The target is an EthD domain-containing protein from Alphaproteobacteria, possibly a single domain of it.

Target sequence: MIKVISMLKRRADITHQHFSDYWYNIHAPLGNRIAPADALSARYVQNHALTMKGGGEAPYDAVAELYFEDMAAMKRWTDWYHSEAGKPLRDDELNFMDVSQRVIVVTDERVMRDNLTERLAALKGASK

Starting nanobody (VHH) binder, numbered sequentially along the chain: QVKLQQSGGGLVQPGGSLRLSCAASESISDIVNRGWYRQAPGNQRELVATINKNGYIYYADSVKGRFTISRDNAKNTVYLQMNNLEPGDTAVYYCNLRQALDDGSGKNYWGQGTQVTVSS

Structure prediction before any mutation:
Amino acid sequence: MIKVISMLKRRADITHQHFSDYWYNIHAPLGNRIAPADALSARYVQNHALTMKGGGEAPYDAVAELYFEDMAAMKRWTDWYHSEAGKPLRDDELNFMDVSQRVIVVTDERVMRDNLTERLAALKGASK
Amino acid sequence: QVKLQQSGGGLVQPGGSLRLSCAASESISDIVNRGWYRQAPGNQRELVATINKNGYIYYADSVKGRFTISRDNAKNTVYLQMNNLEPGDTAVYYCNLRQALDDGSGKNYWGQGTQVTVSS
């Protein structure tokens, strides 16, 4: 299983909220609609930076995570993304992000502990 | 050699209306975004409104409900209708076009600026 992690920075001339709303409501749905089913990642997660008390501006506005079964699955996505068919998605990036600041890391995920689902269920079930 | 020529603007009383125009001298391929910015003395240039290739329209909170961005592609022109003007809207207004280049970067074209003054 391969996870591609991308650090995204907004255009200098828009707010973080504008970036977040555009990415979630316009850009990601565009990609999901125009990409071939066999090129899409198995899981796509958006992580939107939170404003932390006492901190300055975060170095990035967001972290995108794309999950692929293997390197071949990832290659189908990257080949489509860089093709003529992917150009509408690449062009749309210019509407909300500074593409020159994007950092991409292809990773092998190693889970060291995972009891989140159980703990969230316990929280929701907590009552007198 | 694309030139952005702005028109409109001027002096208006509070509550008044103005319409700004920005015409490109020729059609530009791969325009992904059109917008209006403003800059008051002593302040940084701020985004006012945008309309992108996908039809998405954005307004800054300070102008939402009062300003309307529109375009006429046949005339290579973008407009800003400004209603219910307030003294805080006083600034030089700039139009901007953003073009996608083959290398994935964007190129900005800027108009010359148009003064808008709202005086009580």
């Amino acid at each position: 299983m391969i996870k591609v992690i991308s650090m995204l920075k907004r255009r200098a001339d828009i707010t973080h909220q504008h970036f977040s709303d555009y990415w979630y409501n316009i850009h990601a749905p565009l990609g999901n609609r125009i990409a071939p089913a066999d090129a899409l990642s198995a899981r796509y997660v958006q992580n939107h930076a939170l404003t932390m008390k006492g901190g300055g501006e975060a170095p990035y506005d967001a972290v995108a995570e794309l999950y692929f079964e293997d390197m071949a699955a990832m290659k189908r996505w990257t080949d489509w993304y860089h093709s003529e068919a992917g150009k509408p998605l690449r062009d749309d990036e210019l509407n909300f992000m500074d593409v020159s600041q994007r950092v991409i890391v292809v990773t092998d995920e190693r889970v060291m502990r995972d009891n989140l689902t159980e703990r969230l269920a316990a929280l929701k079930g907590a009552s007198k | 050699q694309v030139k952005l020529q702005q028109s409109g603007g001027g002096l208006v009383q509070p509550g008044g209306s103005l319409r700004l125009s920005c015409a490109a001298s020729e059609s530009i391929s791969d325009i992904v975004n059109r917008g209006w910015y403003r800059q008051a003395p002593g302040n940084q240039r701020e985004l006012v409104a945008t309309i992108n290739k996908n039809g998405y329209i954005y307004y800054a909170d300070s102008v939402k409900g009062r300003f309307t961005i529109s375009r006429d592609n046949a005339k290579n022109t973008v407009y800003l209708q400004m209603n219910n003007l307030e003294p805080g809207d006083t600034a030089v207004y700039y139009c901007n076009l953003r073009q996608a280049l083959d290398d994935g970067s964007g190129k900005n074209y800027w108009g010359q600026g148009t003064q808008v003054t709202v005086s009580s």

All structures and binding outcomes here are computed predictions, not measurements.

The first step combines N33L, N52Y and R98S, and the variant shows a large loss in predicted affinity. In the starting binder, N33 grazes target N95 and N52 hydrogen-bonds to target Y22. Binder R98 lies against the like-charged target R11, forms a salt bridge with target D13 and hydrogen-bonds to the backbone of target L94. The variant cannot be placed reliably, and no single edit can be blamed. The starting design remains the template, the best design so far.

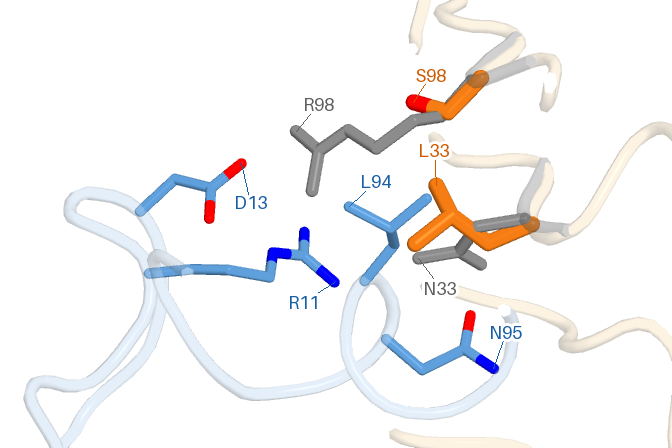
R98S and N33L laid onto the template's pose near target R11, D13, L94 and N95, with old side chains in gray, new ones in orange and target residues in blue. Each close-up shows one of several predicted models, with close polar atoms joined by dashes; some don't hold up in repeat predictions, and the text doesn't count them.

The next step, A100S in CDR3, moves predicted binding upward. The alanine only brushes target D91 and L94, whereas the serine hydrogen-bonds to D91. A small hydroxyl is a natural partner for a carboxylate, which probably explains the gain, even though binder R98 no longer rests against target R11. A100S enters the template.

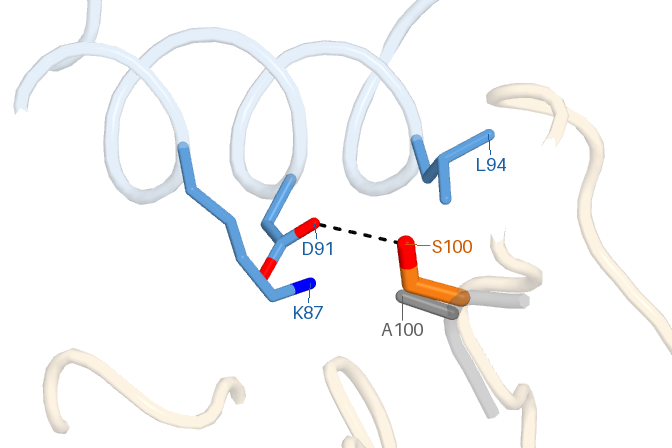
A100S with target K87, D91 and L94.

What N52P does to modelled binding is weaken it sharply. In the template, this CDR2 asparagine hydrogen-bonds to target Y22 and lies against target N95. With proline, the complex has no dependable placement. Proline cannot donate a hydrogen bond and restricts the backbone, so it may distort the loop as well as remove the polar contact. N52 is retained.

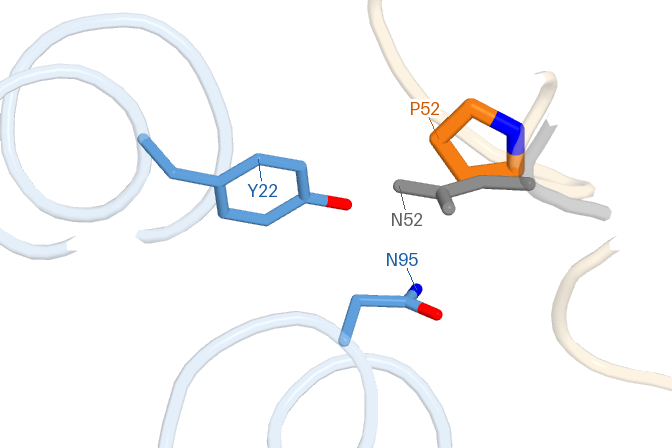
N52P with target Y22 and N95.

Variant D102E shows essentially no change in predicted affinity. Neither the aspartate nor the glutamate at this CDR3 position makes a lasting contact with the target. Lengthening the side chain while keeping its charge apparently gives it nothing new to reach, and the template keeps D102.

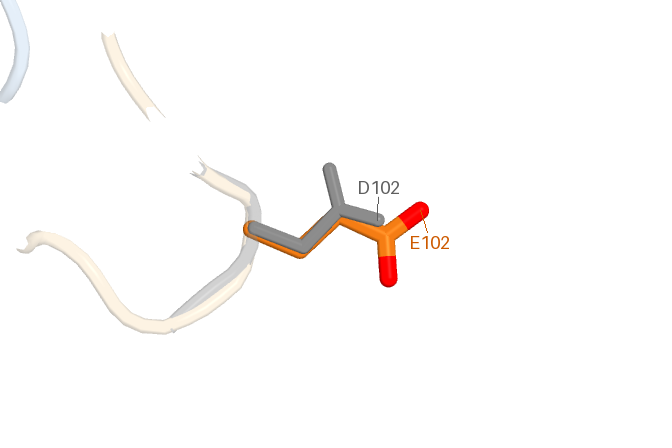
D102E, with no target residue close enough to be drawn.

For Y56F in CDR2, the direction of predicted binding is downward. The tyrosine sits against target Y22 and I26, while the phenylalanine keeps I26 but loses Y22. Only a hydroxyl is removed, so the cost in this template may come from the ring settling away from Y22. The edit is not adopted at this step.

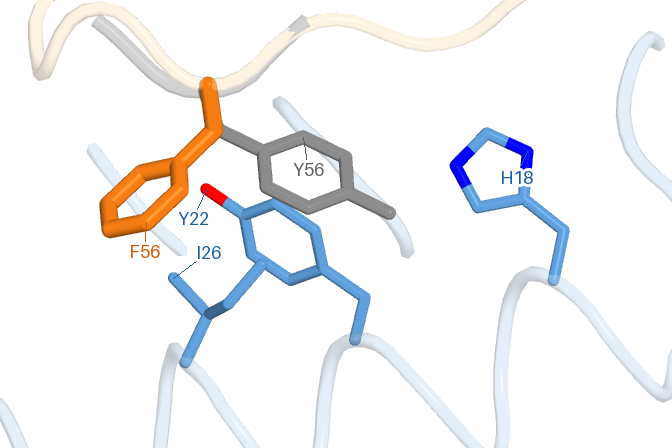
Y56F with target H18, Y22 and I26.

Together, D30E, Y56F and S100Y are predicted to weaken binding greatly. In the template, binder D30 in CDR1 forms a salt bridge with target K87 while sitting near the like-charged target D91. Binder Y56 covers target Y22 and I26, and binder S100 hydrogen-bonds to D91. The variant yields no trustworthy pose, so the fate of these contacts and the share of each edit are unknown. The template is unchanged.

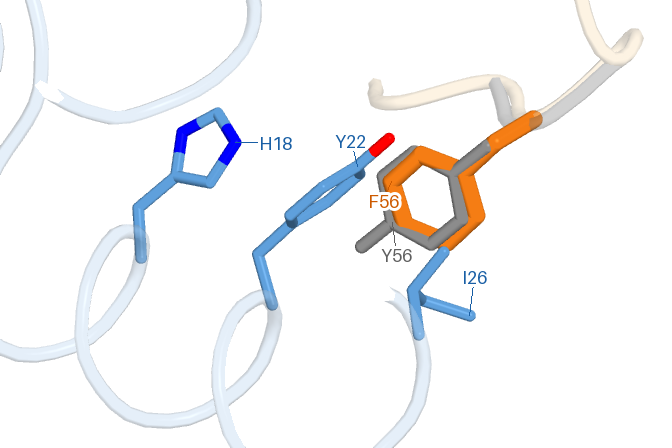
Y56F laid onto the template's pose near target H18, Y22 and I26.

The variant carrying Y56F, Y58F and R98L gains predicted affinity. Binder F56 contacts both target Y22 and I26 this time, and binder F58 lies against target H18 as the tyrosine did. At binder position 98, leucine gives up the arginine's hydrogen bond to the target L94 backbone and nestles against L94 instead. It also removes a positive charge from beside target R11.

Less repulsion and a hydrophobic contact make a plausible explanation, but R98L is not tested alone. Since Y56F was unfavorable by itself, either its effect depends on its neighbors or the other edits outweigh it. All three join A100S in the template.

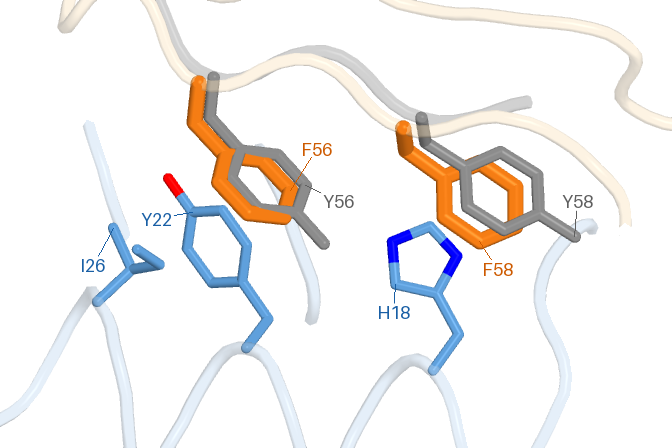
Y56F and Y58F with target H18, Y22 and I26.

With V32I in CDR1, predicted binding moves downward. Isoleucine touches target D91 and L94 just as valine does, and binder D30 is no longer close to the like-charged D91, which would ordinarily help. The contacts therefore do not explain the loss, although the extra carbon may fit poorly. V32 stays.

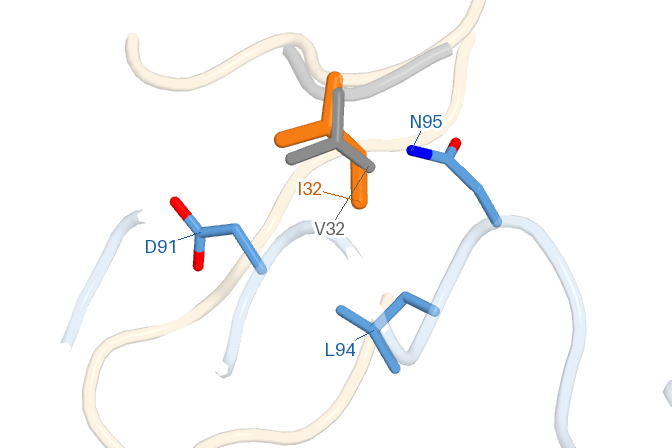
V32I with target D91, L94 and N95.

The modelled effect of L98F is to weaken binding. Both side chains lie against target L94, so the larger ring finds no new partner. Hydrophobicity alone seems insufficient here, and leucine may match the available shape better than a flat, rigid ring. The template keeps L98.

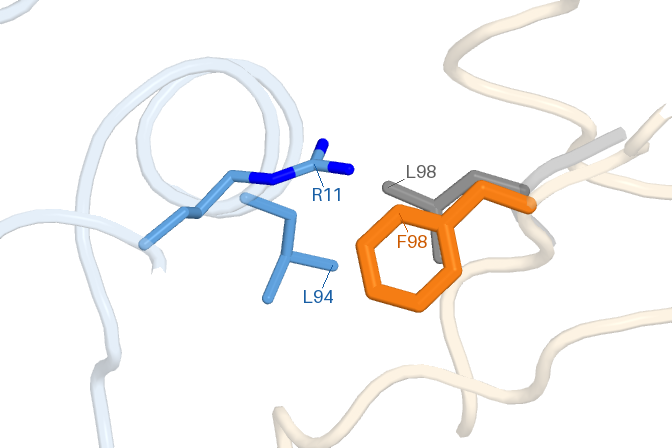
L98F with target R11 and L94.

Combining V32D, N52L and S105G gives a large loss in computed affinity. In the template, binder V32 meets target D91 and L94, binder N52 engages target Y22 and N95, and binder S105 in CDR3 just skims L94. No reliable complex emerges for the variant. An aspartate at position 32 would put negative charge beside D91 and the nonpolar L94, making it a reasonable suspect, but it is not isolated. None of the edits is kept.

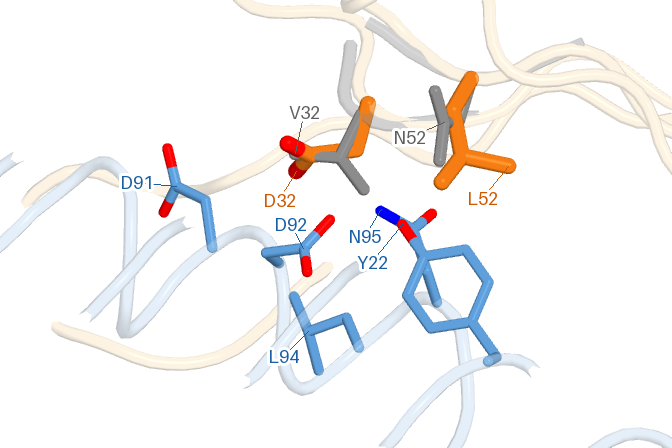
N52L and V32D laid onto the template's pose near target Y22, D91, D92, L94 and N95.

For F58R, L98R and S105T together, predicted binding falls steeply. The edits remove the binder's aromatic ring from target H18, replace its leucine against target L94 and alter a marginal contact with L94. The variant's position on the target is uncertain. Restoring R98 could bring back repulsion with target R11, but earlier templates bound in the models with that arginine, so it is unlikely to be the whole explanation. The template stands.

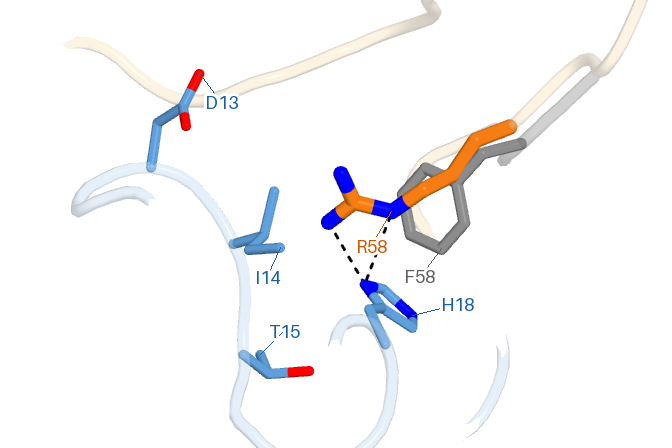
F58R with target D13, I14, T15 and H18.

What S100D does to predicted binding is weaken it severely. The serine hydrogen-bonds to target D91, and with aspartate in its place the binder has no credible pose. The likely cause is the exchange of a hydrogen-bond donor for a negative charge facing another carboxylate. S100 is retained.

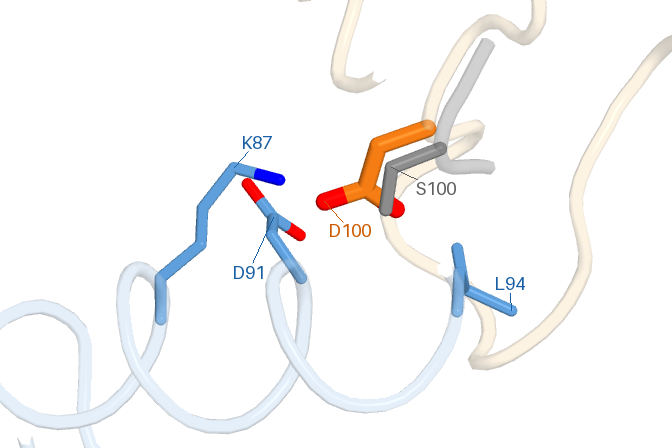
S100D laid onto the template's pose near target K87, D91 and L94.

Variant N52T shows a gain in predicted affinity. The asparagine hydrogen-bonds to target Y22 and touches target N95, whereas threonine fits against both without that bond. Binder N54 also loses a hydrogen bond to target D92. The listed contacts do not readily account for the gain, but the compact, branched side chain may fit more snugly or steady CDR2. The bond to Y22 is evidently dispensable, which suggests that the earlier proline suffered mainly from its shape or backbone constraint. N52T enters the template.

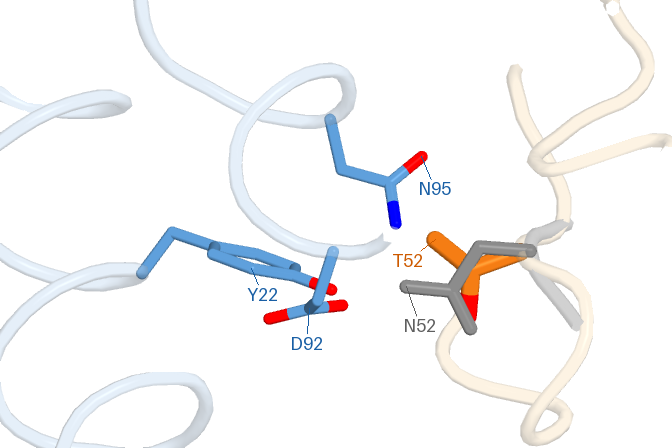
N52T with target Y22, D92 and N95.

With N33R, L98A and S100L combined, the direction of predicted binding is sharply downward. In the template, binder N33 hydrogen-bonds to target N95, binder L98 rests on target L94, and binder S100 touches and hydrogen-bonds to target D91. The variant cannot be positioned with confidence. A long charged side chain, a shortened hydrophobic one and a lost hydroxyl could each contribute, and the step does not separate them. All three are discarded.

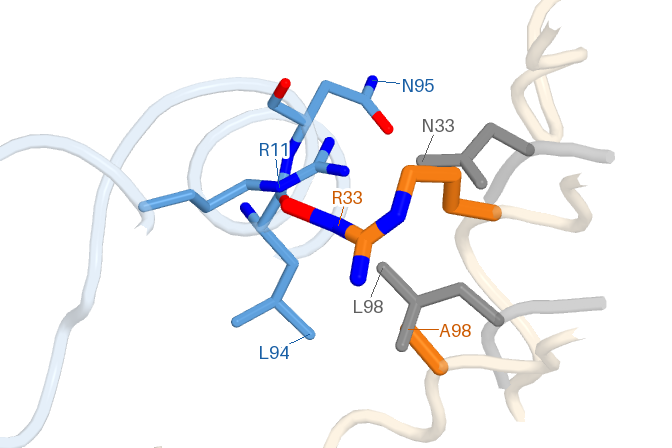
N33R and L98A with target R11, L94 and N95.

On its own, S100Y leaves predicted binding about as it is. Tyrosine gives up the serine's hydrogen bond to target D91, but spreads across target K87, R90, D91 and L94 and hydrogen-bonds to R90. Binder K53 gains a salt bridge with D91, and binder D30 is no longer near that residue. These additions bring no net benefit, perhaps because they only offset the lost bond and the cost of fitting a large ring. The position can thus accept bulk, at least in this template, which keeps S100.

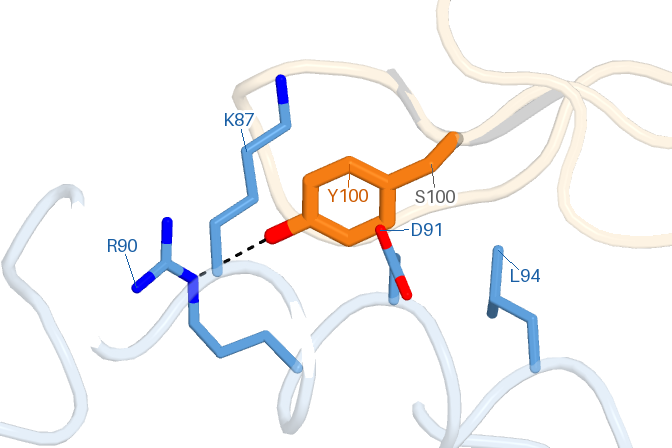
S100Y with target K87, R90, D91 and L94.

Variant N33S in CDR1 loses predicted affinity. Serine preserves the hydrogen bond to target N95, but binder F56 loses contact with target Y22. The same contact disappeared when Y56F alone was unfavorable, so the shorter side chain may act indirectly, by letting the interface shift. N33 stays.

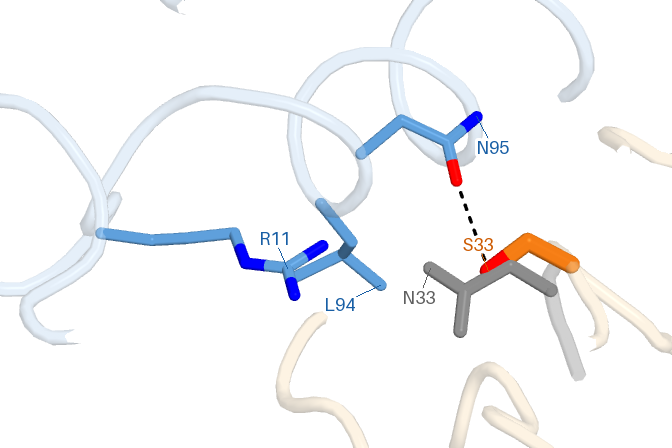
N33S with target R11, L94 and N95.

The best design overall carries N52T, Y56F, Y58F, R98L and A100S. It has a confidently modelled interface and is predicted to bind far better than the starting nanobody.

Final sequence: QVKLQQSGGGLVQPGGSLRLSCAASESISDIVNRGWYRQAPGNQRELVATITKNGFIFYADSVKGRFTISRDNAKNTVYLQMNNLEPGDTAVYYCNLLQSLDDGSGKNYWGQGTQVTVSS

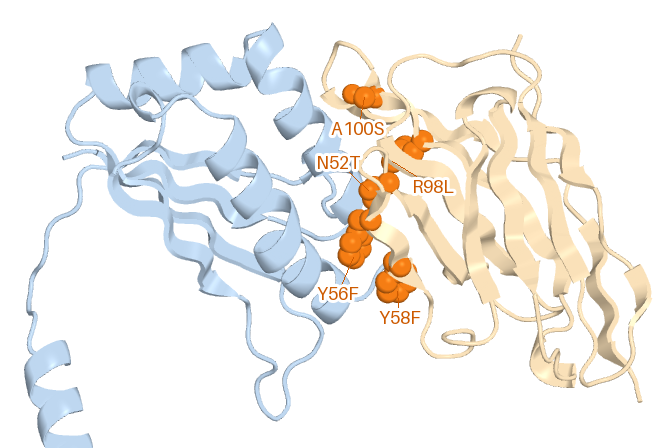
The whole final complex, with the target in pale blue, the binder in pale orange and the side chains that differ from the start as orange spheres.

The predictions favor a binder that covers two helical patches of this target. At target H18, Y22 and I26, they favor aromatic rings at binder positions 56 and 58, with residue 56 staying in contact with Y22. A compact threonine at binder position 52 bridges target Y22 and N95.

Along target D91, L94 and N95, the preferred binder residues are a valine at 32, an asparagine at 33, a leucine at 98 and a hydroxyl-bearing residue at 100, where serine suffices and tyrosine does about as well. Support for leucine comes from a combined edit and from its advantage over phenylalanine. The best design also has a salt bridge from binder D30 to target K87, and hydrogen bonds from framework Y37 to target loop residues R11 and D13, though neither binder position is tested in isolation.

The predictions disfavor negative charge at binder position 100 facing target D91, proline at 52, enlargement to isoleucine at 32 or phenylalanine at 98, and shortening to serine at 33. Positive charge beside target R11 may also be worth avoiding. Close fit appears to matter more in these models than simply adding bulk or hydrogen bonds.